Scientist: The target is a ferrous iron transporter FeoA-like domain-containing protein from the Asgard group, with this sequence: MKQLLLLIDIDENKIVLVKEISAGYKAQRFLADLGIHEGERIRVTKNDVGPVIVEVKGTRVAIGRGLAIKVKVLLEE

The starting binder is a nanobody, numbered sequentially along its chain: QVQLVESGGGLVRTGGSLRLSCAASGSIFSDYAFKWYRQAPGLQREWIATIISPDDIRYASSVEGRFTGSRENEETVYLYLNNLEPEDTAVYYCEVLDLSTDETYWGQGTQVTVSS

Structure prediction before any mutation:
């Protein structure tokens, strides 16, 4: 079985499928309100030393690194 | 404030091995996650491994099977580099994420050079 990756580890311009969010209810709700939930595809647009910037449904969202390490994803080219 | 020390780099021949270490100091009660990166001259920084716990370690596909991470304790991790090739030549960096504060810290890096 292929190991899930963490959103914090994904290179720029990659598309990932969100598989699991290992965070508490408030963090999951925060992400869901931004369109980030299990089954959603997102594109990483910036991932350097600061927040991970993703594009979801055409909107750019900044995700702090402490939350990004809790978002498990599959890489989709 | 967290201080990071990477060490263990050096010059090795193709096929050789090295052990890199990353030690975090400055806070006794922090819950840390560790990440390893490398950067070769003229290239973008490349993620190598993320060490959440002794039993939760993830690797980039480019190094899986050759590199092994381990966690000695709450403040120290290792990266074992095996079957090294010239393309593994880079400065290797450690990033520490303090999970209790969401703050991140970066080391100065340790040079790994693999000769033909």
């Amino acid at each position: 079985m292929k190991q899930l990756l963490l959103l914090i580890d994904i290179d720029e311009n990659k598309i990932v499928l969100v598989k699991e969010i290992s965070a508490g209810y408030k963090a999951q709700r925060f992400l869901a309100d931004l369109g980030i939930h299990e089954g959603e595809r997102i594109r990483v647009t910036k991932n350097d030393v600061g927040p991970v910037i993703v594009e979801v449904k055409g909107t750019r969202v900044a995700i702090g690194r402490g939350l990004a390490i809790k978002v498990k994803v599959l890489l989709e080219e | 404030q967290v201080q990071l020390v990477e060490s263990g780099g050096g010059l090795v021949r193709t096929g050789g091995s090295l052990r890199l270490s990353c030690a975090a100091s400055g806070s006794i009660f922090s819950d840390y996650a560790f990440k390893w990166y490398r950067q070769a001259p003229g290239l973008q920084r490349e993620w190598i491994a993320t060490i959440i716990s002794p039993d939760d370690i993830r690797y980039a596909s480019s190094v899986e099977g050759r590199f092994t991470g381990s966690r000695e304790n709450e403040e120290t991790v290792y990266l074992y580099l095996n079957n090294l090739e010239p393309e593994d030549t880079a400065v290797y960096y450690c990033e520490v994420l303090d999970l209790s504060t969401d703050e991140t810290y970066w080391g100065q890096g340790t040079q790994v050079t693999v000769s033909s």

Where does it sit?

Colleague: It covers a strand holding the target's Leu4 to Leu6, a helical stretch with Ile8 and Asp9, and another with Arg65, Gly66 and Ile69. The nanobody surrounds target Asp9 with Lys35, Trp47 and Thr50, and meets target Arg65 with Tyr37 and Glu95. Its Ile52 and Leu97 supply hydrophobic contacts. All structures and binding changes here are computed, not measured, and each outcome reflects a model's assessment of the interface.

Scientist: What does L97H, in CDR3, do?

Colleague: It is expected to hurt. Leu97 rests against target Arg65 and Ile69, whereas the histidine candidate has no reliable placement. A polar ring is probably a poor substitute for leucine's hydrocarbon surface.

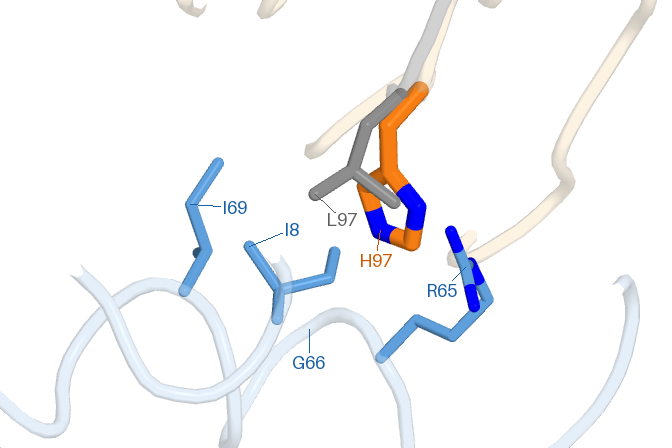
L97H overlaid on the earlier pose near target Ile8, Arg65 and Ile69, with the old side chain gray, the new one orange and target residues blue. Here and below, any dashes link polar atoms that lie close in one sampled model; some don't hold up in repeat predictions, and the text doesn't count them.

Scientist: And T50H, in CDR2?

Colleague: That should hurt too. Thr50 hydrogen-bonds to target Asp9, and with histidine the model cannot settle on a complex. Histidine can donate a hydrogen bond, but may be too large to do so here.

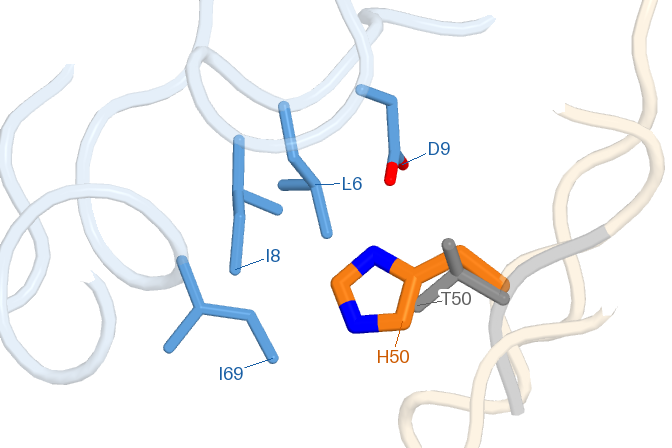
T50H overlaid on the earlier pose near target Leu6, Ile8, Asp9 and Ile69.

Scientist: What about L99T with D102S, both in CDR3?

Colleague: The pair is expected to help, and becomes the current lead. Leu99 grazes target Ile69, and Thr99 grazes both Gly66 and Ile69. Asp102 only brushes target Gly66, while Ser102 hydrogen-bonds to its backbone. That bond is a plausible reason, though neither substitution appears alone.

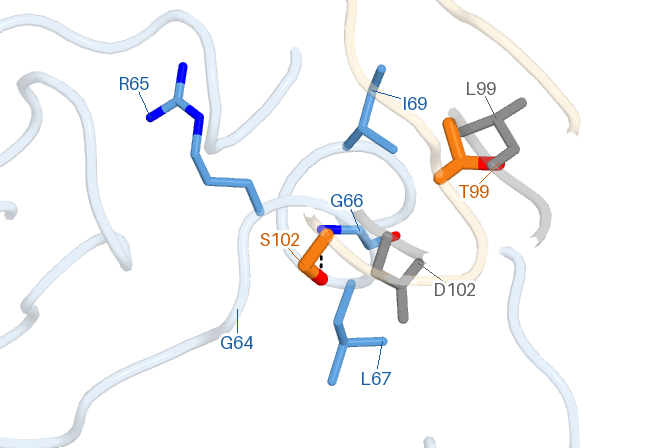
L99T and D102S beside target Gly64, Arg65, Gly66 and Ile69.

Scientist: Suppose we add A33G in CDR1 and I52L in CDR2.

Colleague: Expect that to hurt badly. In the current lead, Ala33 lightly touches target Ile69, and Ile52 lies against Leu6 and Ile69. The candidate has no dependable pose. Glycine loosens the backbone and leucine moves a branch point, so either could disturb the fit.

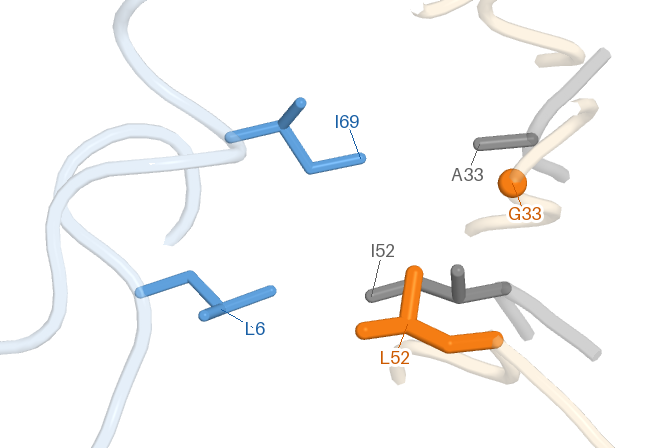
A33G and I52L beside target Leu6 and Ile69.

Scientist: How does L97I compare?

Colleague: It is expected to make no real difference, so Leu97 stays. Isoleucine keeps the contact with target Arg65 and trades Ile69 for Ile8. The nanobody's Lys35 gains a hydrogen bond to the target's Ile8 backbone, while its Ser102 and Thr104 settle against target Gly64 and Arg65, respectively. Extra contacts evidently need not improve a prediction.

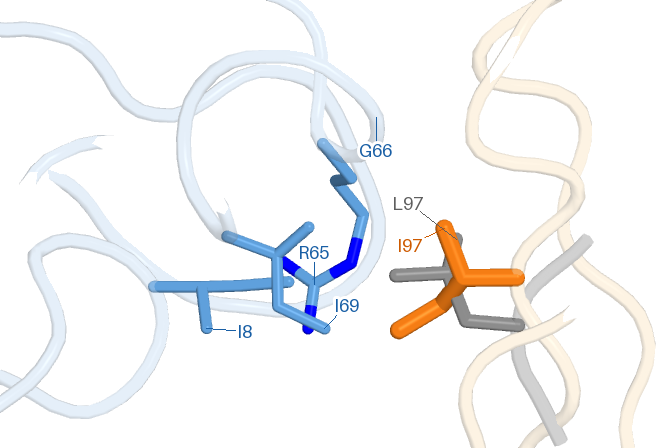
L97I among target Ile8, Arg65, Gly66 and Ile69.

Scientist: And L97T?

Colleague: Threonine is predicted to hurt a great deal. Leucine's packing on target Arg65 and Ile69 gives way to an uncertain pose. Threonine branches like isoleucine but is smaller and polar, which suggests that this position needs a sizeable aliphatic side chain.

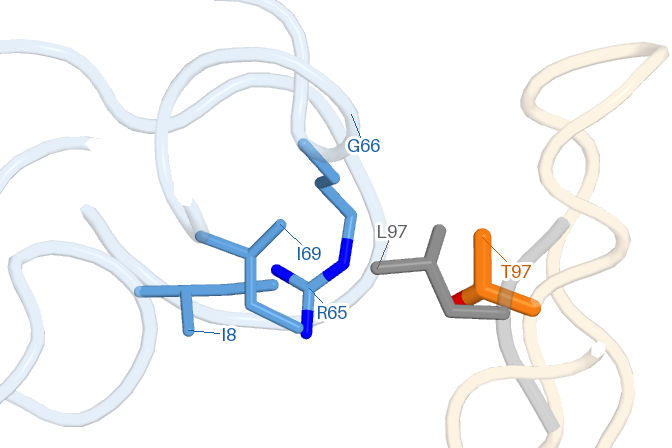
L97T overlaid on the earlier pose near target Ile8, Arg65, Gly66 and Ile69.

Scientist: What happens with E95D, in CDR3?

Colleague: It is expected to hurt. Glu95 forms a salt bridge with target Arg65, and the aspartate candidate cannot be placed with confidence. The charge is unchanged, so the shorter reach may be responsible.

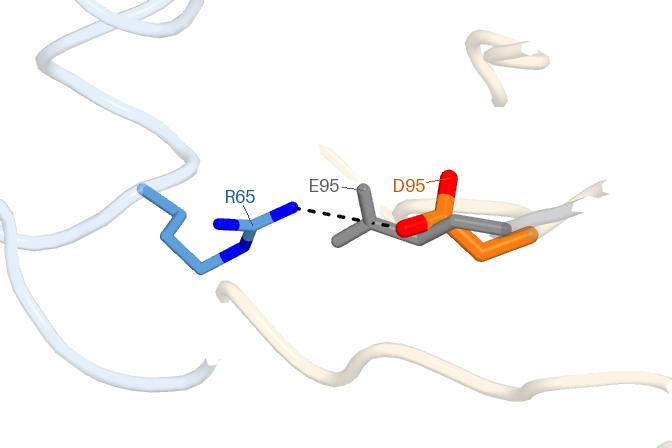
E95D beside target Arg65.

Scientist: How about T99F?

Colleague: The prediction is that it hurts severely. Thr99 only skims target Gly66 and Ile69, and phenylalanine leaves no convincing complex. Since earlier designs accommodate leucine here, the rigid, bulky ring is a likelier problem than hydrophobicity.

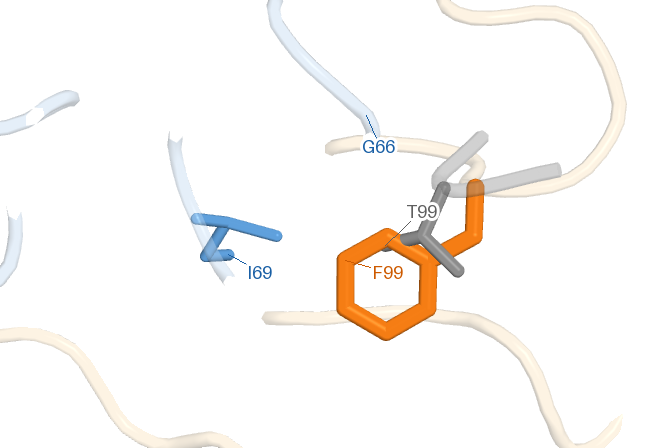
T99F beside target Gly66 and Ile69.

Scientist: Back in CDR2, what does I52E do?

Colleague: It should hurt considerably. Ile52 covers target Leu6 and Ile69, while the glutamate version has no trustworthy pose. Burying a carboxylate against those hydrocarbons would strip away its water without providing a partner.

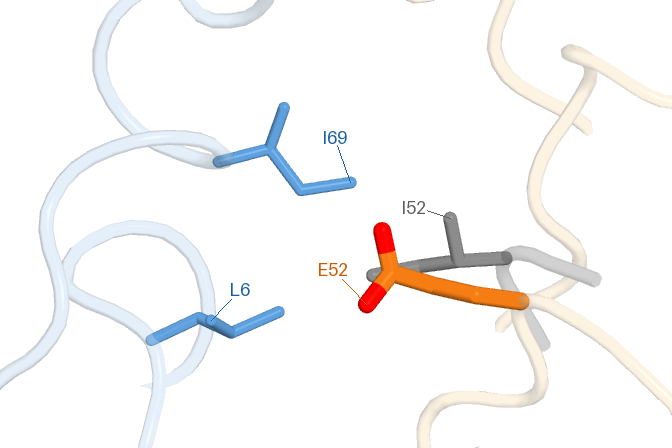
I52E beside target Leu6 and Ile69.

Scientist: And T99F together with S102D?

Colleague: That combination is expected to hurt heavily. The current lead has Thr99's light contacts and Ser102's hydrogen bond to target Gly66, but this candidate's placement is unresolved. T99F alone already does large damage, so we learn little about restoring Asp102.

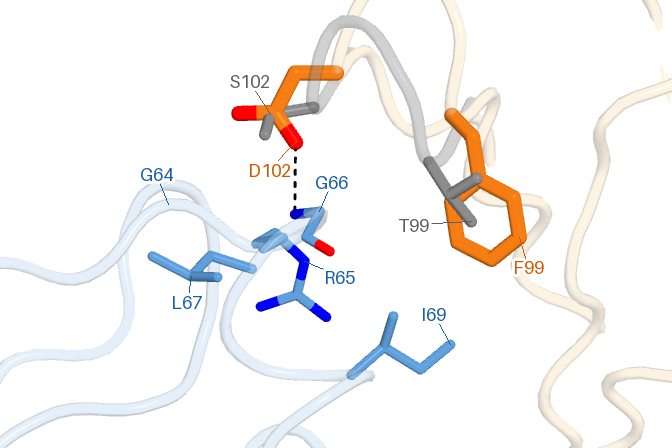
T99F and S102D near target Gly64, Arg65, Gly66 and Ile69.

Scientist: What about K35Y, in CDR1?

Colleague: It is predicted to hurt sharply. Lys35 lies against target Ile8 and forms a salt bridge with Asp9, although it is also near the positive Arg65. With tyrosine, no clear pose emerges. Relieving that repulsion apparently cannot make up for replacing the salt bridge with a bulky neutral ring.

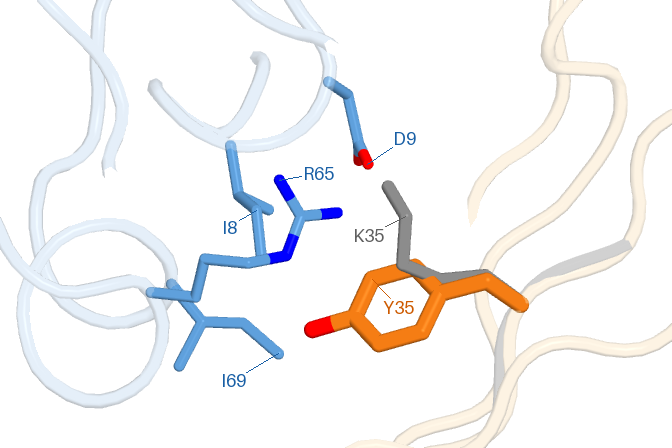
K35Y overlaid on the earlier pose near target Ile8, Asp9, Arg65 and Ile69.

Scientist: How does S102Y fare?

Colleague: Expect it to hurt. Ser102 hydrogen-bonds to the backbone of target Gly66, and tyrosine leaves the arrangement in doubt. A small side chain may be better at approaching the helix so closely.

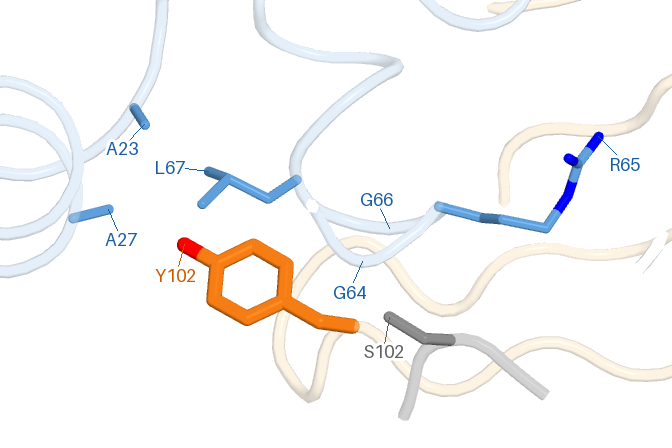
S102Y near target Ala23, Ala27, Gly64, Arg65 and Gly66.

Scientist: And T104S, further along CDR3?

Colleague: This one is expected to help, and it joins the current lead. Thr104 makes only glancing contact with target Val49 and Arg65, whereas Ser104 hydrogen-bonds to Arg65. Dropping the methyl group may free the hydroxyl to face the arginine.

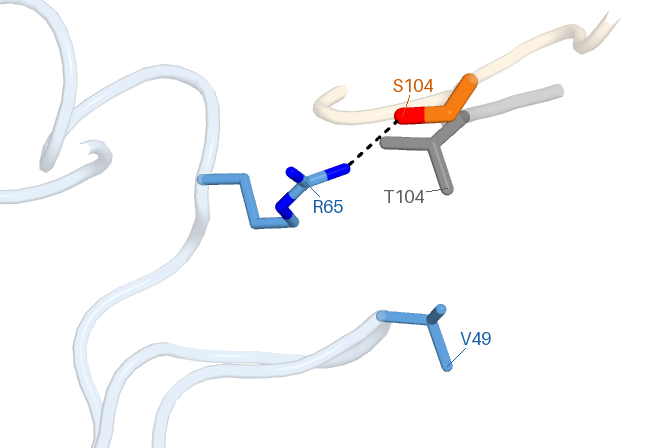
T104S beside target Val49 and Arg65.

Scientist: What does R58Y do in CDR2?

Colleague: It is expected to help greatly, and is carried forward. Arg58 hydrogen-bonds to the target's Leu4 backbone and touches Leu6, but sits near the positive Lys72. Tyr58 gives up that bond and lies across target Leu5 and Leu6. Around it, the nanobody's Trp47 gains contact with target Leu5, its Thr50 with Leu6, and its Tyr59 backbone hydrogen-bonds to Gln3. Better hydrophobic coverage and less repulsion probably both contribute.

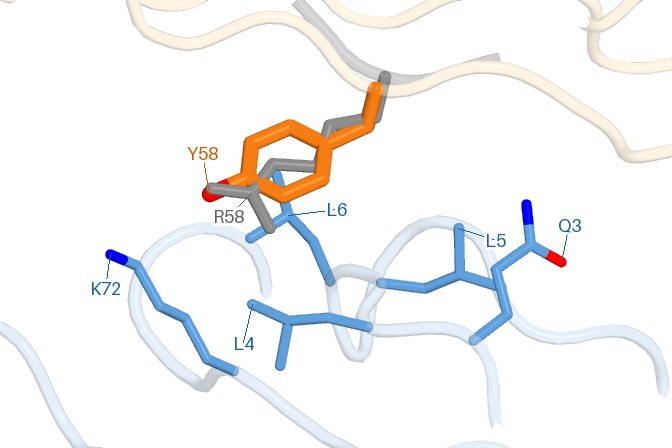
R58Y beside target Gln3, Leu4, Leu5, Leu6 and Lys72.

Scientist: What if E95D comes with T99Q?

Colleague: Together they should hurt substantially. Asp95 keeps the salt bridge to target Arg65. However, Thr99 now rests on target Ile69 in the current lead, and Gln99 merely brushes Gly66, Ile69 and Lys70. The nanobody also loses Lys35's contact with target Ile8 and Tyr37's hydrogen bond to Arg65. E95D is unfavorable alone in an earlier design, but glutamine's share is unclear.

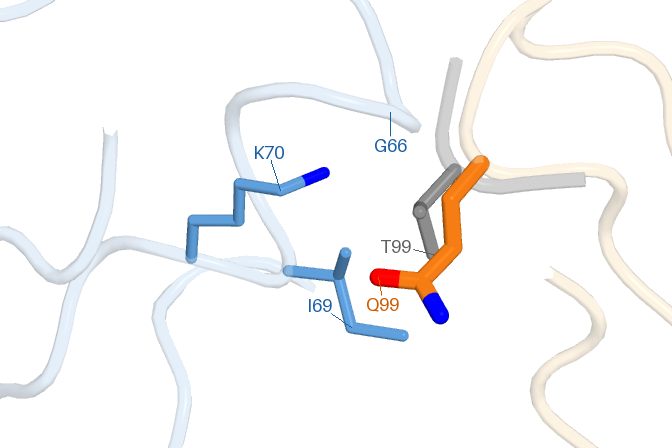
T99Q beside target Gly66, Ile69 and Lys70.

Scientist: And S102H?

Colleague: Histidine is expected to hurt. It retains serine's hydrogen bond to target Gly66 and adds packing on Gly64 and Gly66. Yet Lys35 again loses target Ile8, and Tyr37 loses its bond to Arg65. The ring may win local contacts by shifting the rest of the interface.

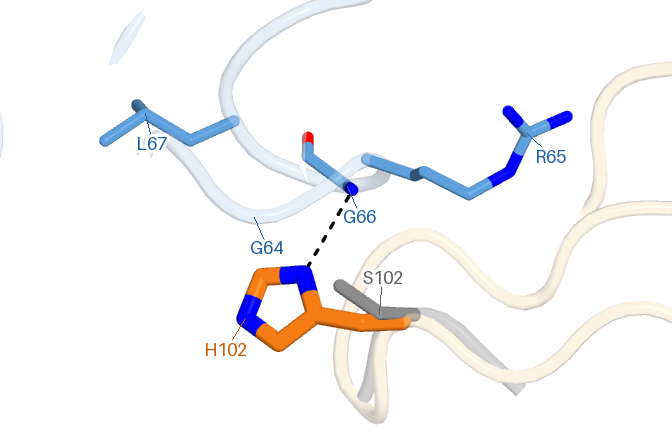
S102H beside target Gly64, Arg65, Gly66 and Leu67.

Scientist: How about T50M with Y58E?

Colleague: That pair is predicted to hurt badly. Thr50 touches target Leu6 and Ile69 and hydrogen-bonds to Asp9, while Tyr58 covers Leu5 and Leu6. The candidate has no credible pose. Methionine lacks the hydroxyl, and glutamate brings charge to a hydrophobic patch, so either could be responsible.

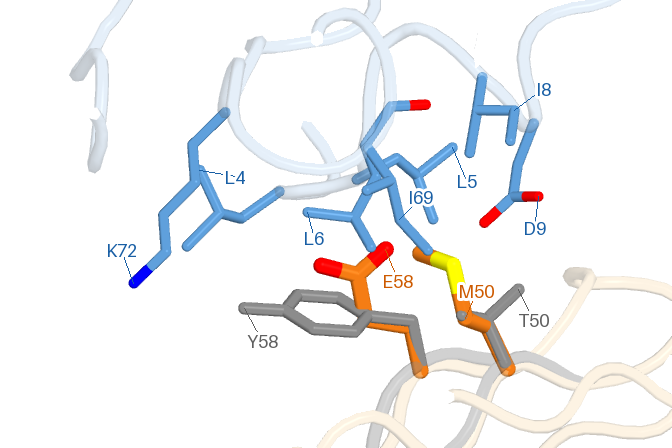
T50M and Y58E overlaid on the earlier pose near target Leu5, Leu6, Asp9, Ile69 and Lys72.

Scientist: Which design comes out best overall?

Colleague: The one carrying R58Y, L99T, D102S and T104S. Its modelled interface is confident, and it is expected to bind far better than the start. Its sequence is: QVQLVESGGGLVRTGGSLRLSCAASGSIFSDYAFKWYRQAPGLQREWIATIISPDDIYYASSVEGRFTGSRENEETVYLYLNNLEPEDTAVYYCEVLDTSTSESYWGQGTQVTVSS

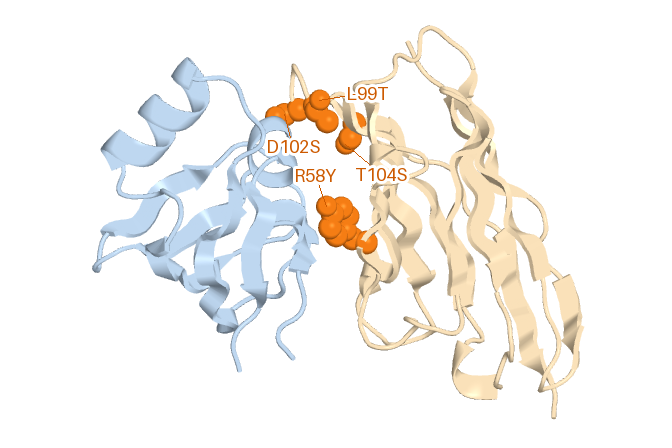
The whole final complex, with the target pale blue, the binder pale orange and side chains that differ from the start as orange spheres.

Scientist: So what does this target want from a binder?

Colleague: The predictions favor hydrophobic cover for the target's Leu5, Leu6 and Ile69, with specific polar partners for its Asp9 and Arg65. On the nanobody, that means tyrosine at 58, isoleucine at 52, and leucine or isoleucine at 97. Target Asp9 is best served by Lys35, supported by hydrogen bonds from Trp47 and Thr50. Target Arg65 is met by Tyr37 and the full reach of Glu95.

Along CDR3, the predictions favor compact side chains: Thr99 beside target Ile69, Ser102 at the Gly66 backbone, and Ser104, although its hydrogen bond to target Arg65 is not evident in the final model. They argue against rings at nanobody positions 35, 50, 99 and 102, polar side chains at 97, a negative charge at 52, and arginine at 58, close to the target's Lys72.